The target is a DUF1318 domain-containing protein from Enterobacterales, possibly just one domain of it. Its binding site is mostly helical, mixing basic and polar side chains with hydrophobic patches.

Target sequence: MKAIYAGITAFFLLFSSASWALTLQDAKRQGLVGETLSGYLAPVNESAQAKEFADKINQARLEQYKKVAEQNGLRTEDVAKMAGKKLIDRAPSGEYVKGINGLWLKK

The starting design was a 74-residue minibinder: SILALVEGLKSDEDVMRMKDMLIEIMKRTGTSDPALEIIMQMRKLATTPEQKEYVEKVGRLVLDDILDVMVDNQ

Folding the sequences together gives this model.
């Protein structure tokens, strides 16, 4: 990671899970949650665990999208969609993503 | 001056140089805030269609880089 974004990086590091907590990377690898075109995680199934995990991450994402949107004169929703496309494009093989048709696709 | 930056945007090469300069500012300060403020001021000062087009290209490239870093840290 470039030091260029140290402030952004430090902000993201504050959201890192403790050693015993489920990481976002693990949750996606396990198929608990998946990326969507909206820029927010969705539960792959309707379990309470998946919903609670997604809600926590999405709350943090909303704040990040709001800041970028405000600084660029954009709607938060539009920034989130831009990030969502990047997140889906980067999702590795084996992860679930939700496409434009609303259906889950395993990369 | 910010006006001088806008007046110096006359080619796609100038756009790329401006983008690189703004990325370097973000590196030095550890935040996107100063680079985004400069872009906002350039938008206010661009008067010709050519200047406005180039300023928007700079803004889009910087935004794309900010989002790349954000998603890379997810």
């Amino acid at each position: 990671m470039k030091a260029i974004y140290a402030g952004i990086t430090a902000f993201f590091l504050l959201f890192s899970s403790a050693s015993w907590a489920l990481t976002l990377q693990d949750a996606k690898r396990q198929g608990l949650v998946g990326e969507t075109l909206s820029g927010y995680l969705a539960p792959v199934n309707e379990s309470a665990q998946a919903k609670e995990f997604a809600d926590k991450i999405n709350q943090a994402r909303l704040e990040q999208y709001k800041k970028v949107a405000e600084q660029n004169g954009l709607r938060t929703e539009d920034v989130a969609k831009m990030a969502g496309k990047k997140l889906i494009d980067r999702a590795p093989s084996g992860e679930y993503v939700k496409g434009i048709n609303g259906l889950w696709l395993k990369k | 001056s910010i006006l001088a930056l806008v007046e110096g945007l006359k080619s796609d090469e100038d756009v790329m140089r401006m983008k690189d300069m703004l990325i370097e500012i973000m590196k030095r300060t550890g935040t996107s805030d100063p680079a985004l403020e400069i872009i906002m001021q350039m938008r206010k000062l661009a008067t010709t269609p050519e200047q406005k087009e180039y300023v928007e290209k700079v803004g889009r490239l910087v935004l794309d880089d900010i989002l790349d870093v954000m998603v890379d840290n997810q």

All structures and outcomes here were predicted, not measured. Each variant was built on the baseline, the best design up to that point, and compared with it.

## Variant 1: L36F/D65R

Binder L36, in helix 3, rested against target Q71, while D65, in helix 4, only grazed target Y5. With L36F/D65R included, the binder was predicted to outbind the starting design, and it became the baseline.

The pose shifted, and F36 reached both Q71 and N72, while R65 made no lasting contact. The broad ring may cover these amides better than leucine, though neither swap was tested alone.

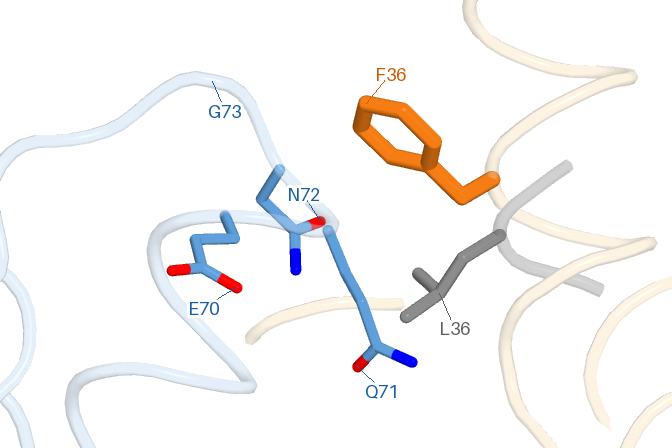
L36F beside target Q71 and N72, with the old side chain gray, the new one orange and target residues blue. These views use one predicted model apiece and draw its polar contacts as dashes; the text counts only contacts that most of the models share.

## Variant 2: D68S/V71A

In binder helix 4, D68 formed salt bridges with target K86 and R90, and V71 nestled among A83, K86, L87 and R90. After D68S/V71A, predicted affinity held, and the baseline stayed.

In a shifted pose, S68 hydrogen-bonded to K86 and R90, and A71 kept the valine's neighbors except A83. Hydrogen bonds apparently could stand in for the salt bridges.

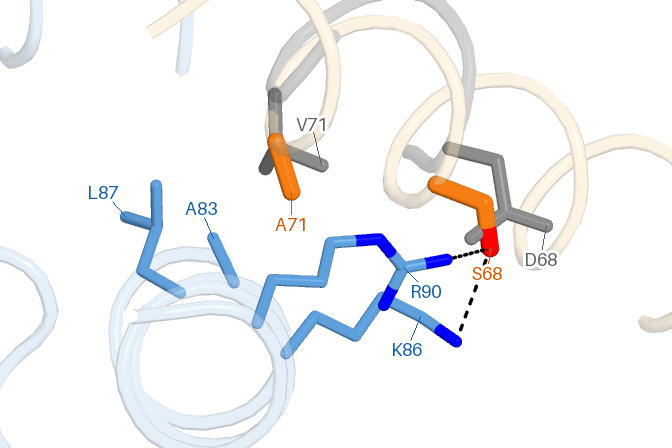
D68S/V71A with target A83, K86, L87 and R90.

## Variant 3: L63F/D64S/M70L/Q74E

Binder L63 touched target M82, D64 paired with K86, M70 lay against Q64 and Y65, and the terminal Q74 hydrogen-bonded to R61 and Q64. Carrying all four swaps, the binder was predicted to bind far worse and was dropped.

F63 added V68 and V79, and E74 formed a salt bridge with R61. However, S64 had only a hydrogen bond to K86, L70 lost Y65, and binder V71 lost K86. These losses may have outweighed the gains.

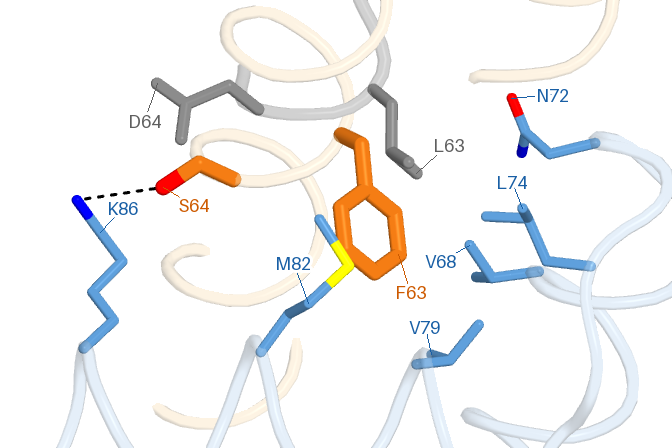
L63F/D64S with target V68, V79, M82 and K86.

## Variant 4: M26V

Binder M26, in helix 2, had no steady contact with the target. The binder bearing M26V was predicted to engage the target more tightly and became the baseline.

V26 made no steady contact either, so the contacts leave this gain unexplained.

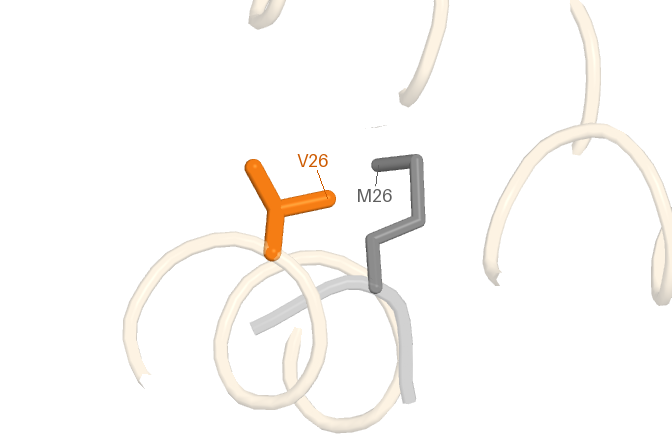
M26V, with no target residue near enough to draw.

## Variant 5: V69A

Binder V69, in helix 4, had no lasting target contact in the baseline. With V69A, predicted binding went up, and the swap was kept.

A69 also stayed clear of the target, and binder L63 lost a contact with N72. Alanine favors helices more than valine does, so it may have steadied helix 4.

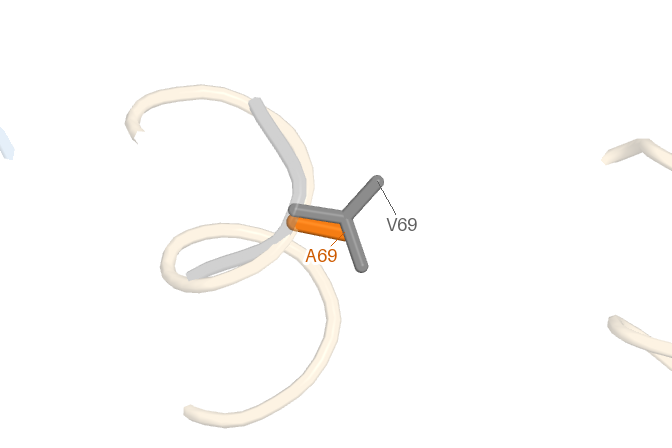
V69A, with no target residue within drawing range.

## Variant 6: F36V/R43K

In binder helix 3, F36 covered target Q71 and N72, which R43 only brushed. Here F36V/R43K lowered predicted binding sharply and was discarded.

V36 reached only Q71, K43 made no steady contact, and binder D33 lost its salt bridge with K67. Valine was probably too small to replace the ring, although R43K may have contributed.

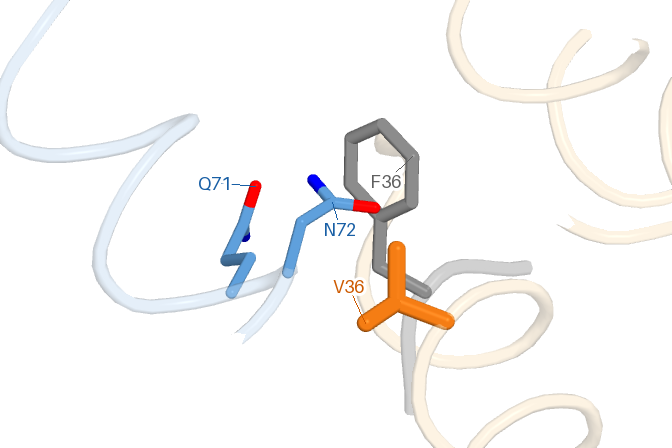
F36V beside target Q71 and N72.

## Variant 7: L67M/D72E

In binder helix 4, L67 sat against target V79, M82 and K86, and D72 paired with R90. With L67M/D72E included, the binder was expected to track the baseline closely, and did not replace it.

M67 traded M82 for A83. E72 still touched R90, but neither it nor binder D68 kept a salt bridge there, suggesting that those charge pairs were dispensable.

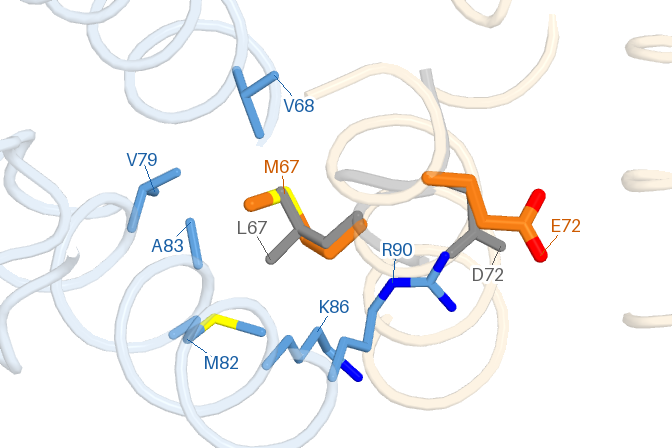
L67M/D72E with target V79, M82, A83, K86 and R90.

## Variant 8: M16A/V26I/F36I/M40R

Of these binder positions in helices 2 and 3, only F36 had steady target contacts, with Q71 and N72. As a result of the four swaps, predicted affinity fell steeply, and none was kept.

I36 touched Q71 alone, the other new residues made no lasting contact, and binder D33 again lost its salt bridge with K67. The resemblance to variant 6 points toward the missing ring without isolating it.

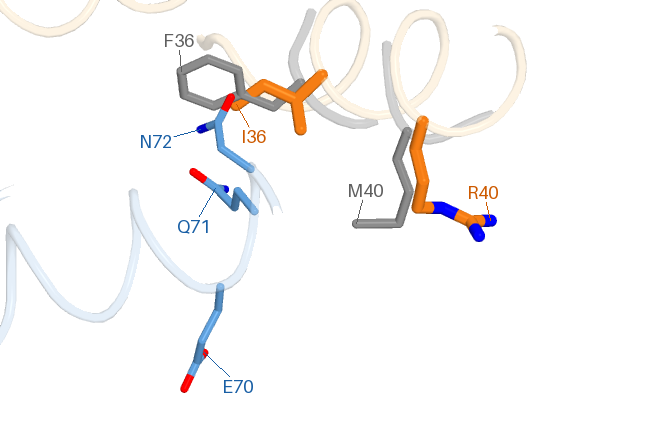
F36I/M40R near target E70, Q71 and N72.

## Variant 9: F36T/M40R/Y54L/A69E

Binder F36 lay across target Q71 and N72, while M40, Y54 and A69 had no steady partners. Carrying these swaps, the binder was predicted to bind worse, leaving the baseline in place.

T36 retained only Q71, and R40, L54 and E69 found no partners. Less coverage at position 36 is a plausible cause, though the other swaps could have affected the fold.

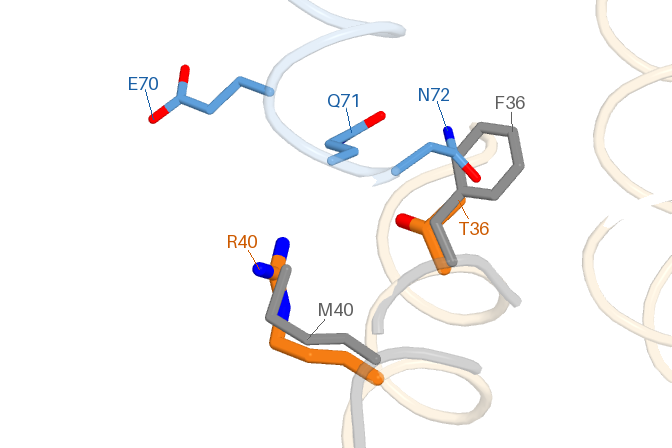
F36T/M40R near target E70, Q71 and N72.

## Variant 10: D68Q

Binder D68 leaned on target K86 and formed salt bridges with K86 and R90. The binder bearing D68Q was predicted to engage the target about as tightly as the baseline, which stayed.

Q68 remained against K86 and hydrogen-bonded to it. As variant 2 had suggested, a neutral polar side chain seemed sufficient here.

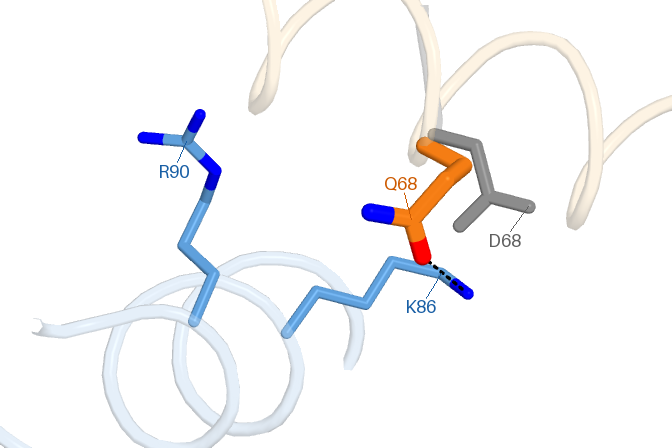
D68Q with target K86 and R90.

## Variant 11: F36Y/R60W/L67M/D68E

Binder F36 touched target Q71 and N72, L67 met V79, M82 and K86, and D68 paired with K86 and R90. R60, in helix 4, had no steady partner. With these four swaps, predicted binding went far down, and all were dropped.

Y36 kept the ring's contacts and added a hydrogen bond to N72, M67 added A83, W60 found no partner, and E68 paired only with K86. These modest changes do not explain so large a loss.

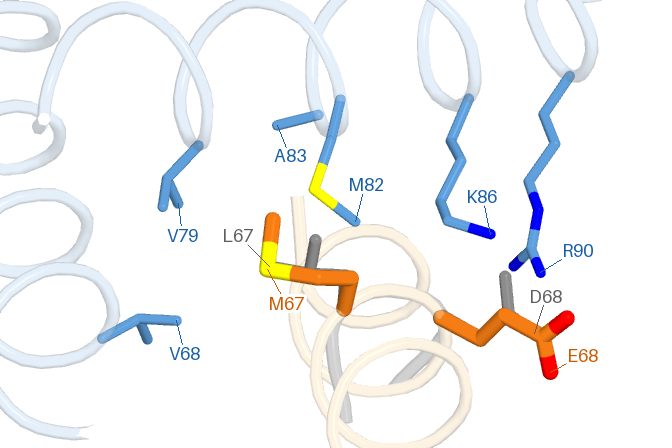
L67M/D68E with target V79, M82, A83, K86 and R90.

## Variant 12: F36N/L63M

Binder F36 rested on target Q71 and N72, and L63 on M82. Here F36N/L63M lowered predicted binding, and the baseline stood.

N36 hydrogen-bonded to Q71 but lost N72, while M63 spread to V68, N72 and L74 as well as M82. That wider reach perhaps could not make up for the missing ring.

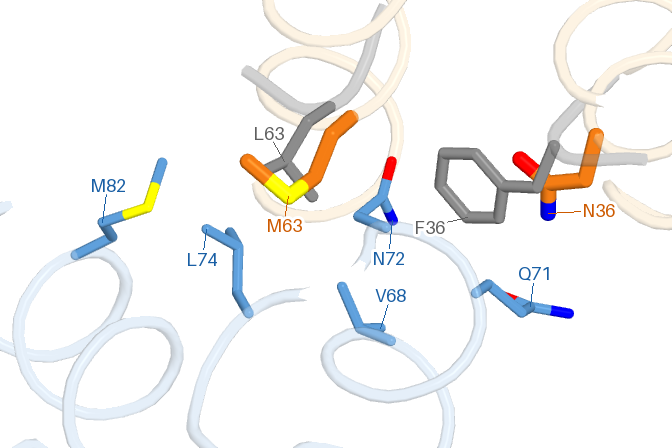
F36N/L63M with target V68, Q71, N72, L74 and M82.

## Variant 13: V71D/Q74E

Binder V71 sat among target A83, K86, L87 and R90, and binder Q74 hydrogen-bonded to R61 and touched L87. With V71D/Q74E included, the binder was expected to underperform the baseline badly and was set aside.

D71 formed salt bridges with K28 and R90 but came near the like-charged target E35, and E74 paired with R61. Binder D68 and D72 lost their salt bridges with R90. Placing a charge in a largely nonpolar niche was probably costly, though Q74E may share the blame.

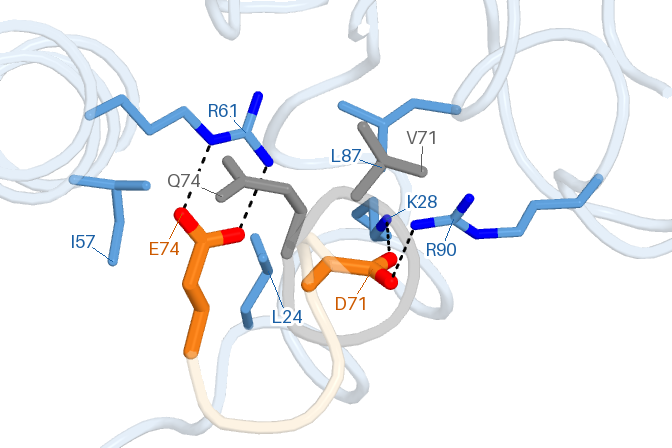
V71D/Q74E with target L24, K28, R61, L87 and R90, the old binder laid onto the new pose.

## Variant 14: M70Q

Binder M70, in helix 4, lay against target Q64 and Y65. As a result of M70Q, predicted affinity decreased, and methionine was retained.

Q70 only skimmed Q64 and V68. Though similar in length, its polar amide probably suited the Y65 ring less well than methionine's nonpolar tip.

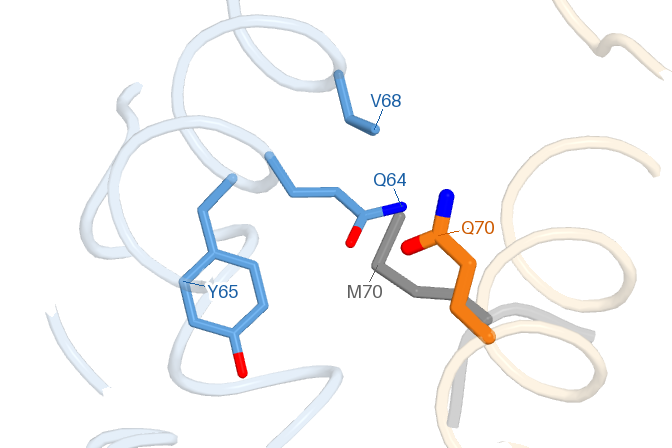
M70Q with target Q64, Y65 and V68.

## Variant 15: M40R

Binder M40, in helix 3, had no steady target contact. Carrying M40R alone, the binder was predicted to bind like the baseline, which was unchanged.

R40 found no lasting partner either. Its neutrality here suggests that it did not drive the losses in variants 8 and 9.

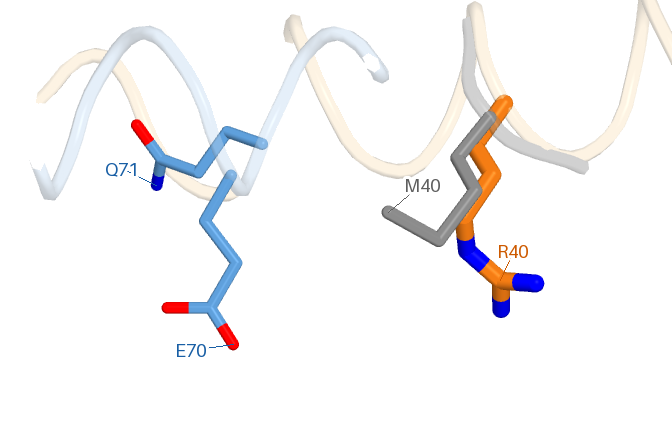
M40R near target E70 and Q71.

## Variant 16: M18A/E37A/M40R/I66V

These binder positions, spread over helices 2 to 4, all lacked steady target contacts. The binder bearing the four swaps was predicted to engage the target more tightly and became the baseline.

R40 now hydrogen-bonded to the backbone of target Q71, while the others remained out of contact. Since M40R alone had been neutral, the gain appeared to need at least one companion swap. Removing the nearby E37 charge may have freed the arginine.

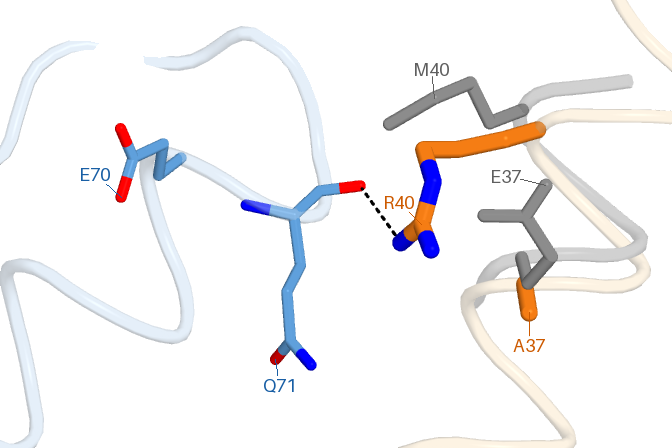
E37A/M40R near target E70 and Q71.

## Variant 17: F36E

Binder F36 still covered target Q71 and N72. With F36E, predicted binding went down sharply, and phenylalanine stayed.

E36 touched Q71 and hydrogen-bonded to N72, but binder R40 lost its backbone hydrogen bond. This lone swap showed that position 36 mattered, probably because a charged group could not replace the ring's broad nonpolar face.

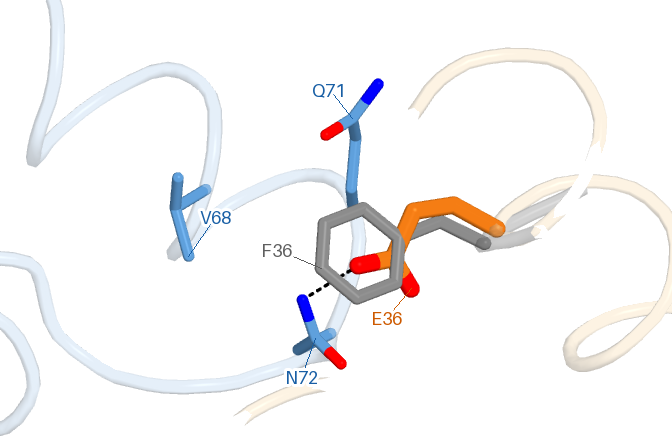
F36E with target V68, Q71 and N72.

## Variant 18: R40Q/L63Q/L67K/Q74A

Binder R40 bonded to the target's Q71 backbone, L63 touched M82, L67 met V79, M82 and K86, and Q74 engaged R61 and L87. Here the four swaps lowered predicted binding drastically and were rejected.

The complex could not be modelled reliably, so no new contacts could be read. Replacing both leucines with polar residues probably spoiled the hydrophobic match, and K67 may have repelled target K86.

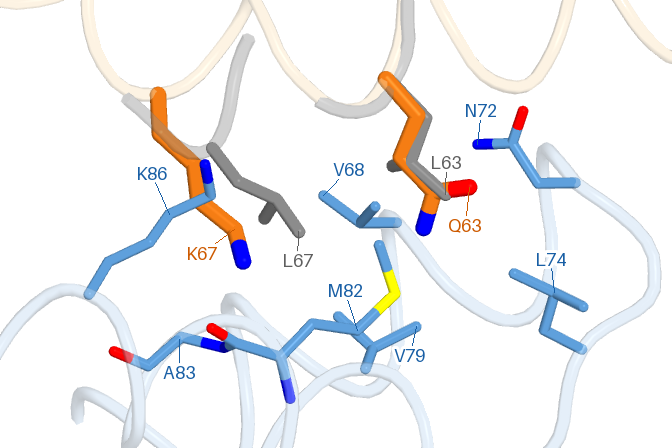
L63Q/L67K near target V79, M82 and K86, with the variant laid onto the earlier design's pose.

## What the target wants

Variant 16 was the best design overall, predicted to bind far better than the start through a confidently modelled interface. It carried M18A/M26V/L36F/E37A/M40R/D65R/I66V/V69A.

Final sequence: SILALVEGLKSDEDVMRAKDMLIEIVKRTGTSDPAFAIIRQMRKLATTPEQKEYVEKVGRLVLDRVLDAMVDNQ

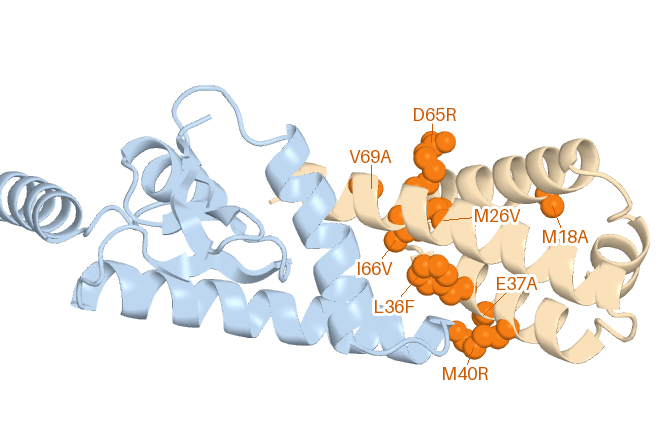
The final complex, with the target pale blue, the binder pale orange and side chains that differ from the start as orange spheres.

On binder helix 3, the predictions favor phenylalanine at 36 over target Q71 and N72, flanked by D33 pairing with K67 and, in the final combination, R40 reaching the Q71 backbone. On helix 4, they favor hydrophobic residues: leucine at 63 against M82, leucine or methionine at 67 by V79, methionine at 70 against Q64 and Y65, and valine or perhaps alanine at 71 by L87.

Acidic binder residues at 64, 68 and 72 face target K86 and R90, though 68 also accepted neutral polar side chains. Binder Q74 hydrogen-bonds to R61, and away from the interface, V26 and A69 were each favored.

The predictions argue against replacing F36 or making position 70 polar and, less directly, against polar residues at 63 and 67 or acids at 71 and 74. Extra hydrogen bonds and salt bridges did not rescue variants that gave up this nonpolar packing.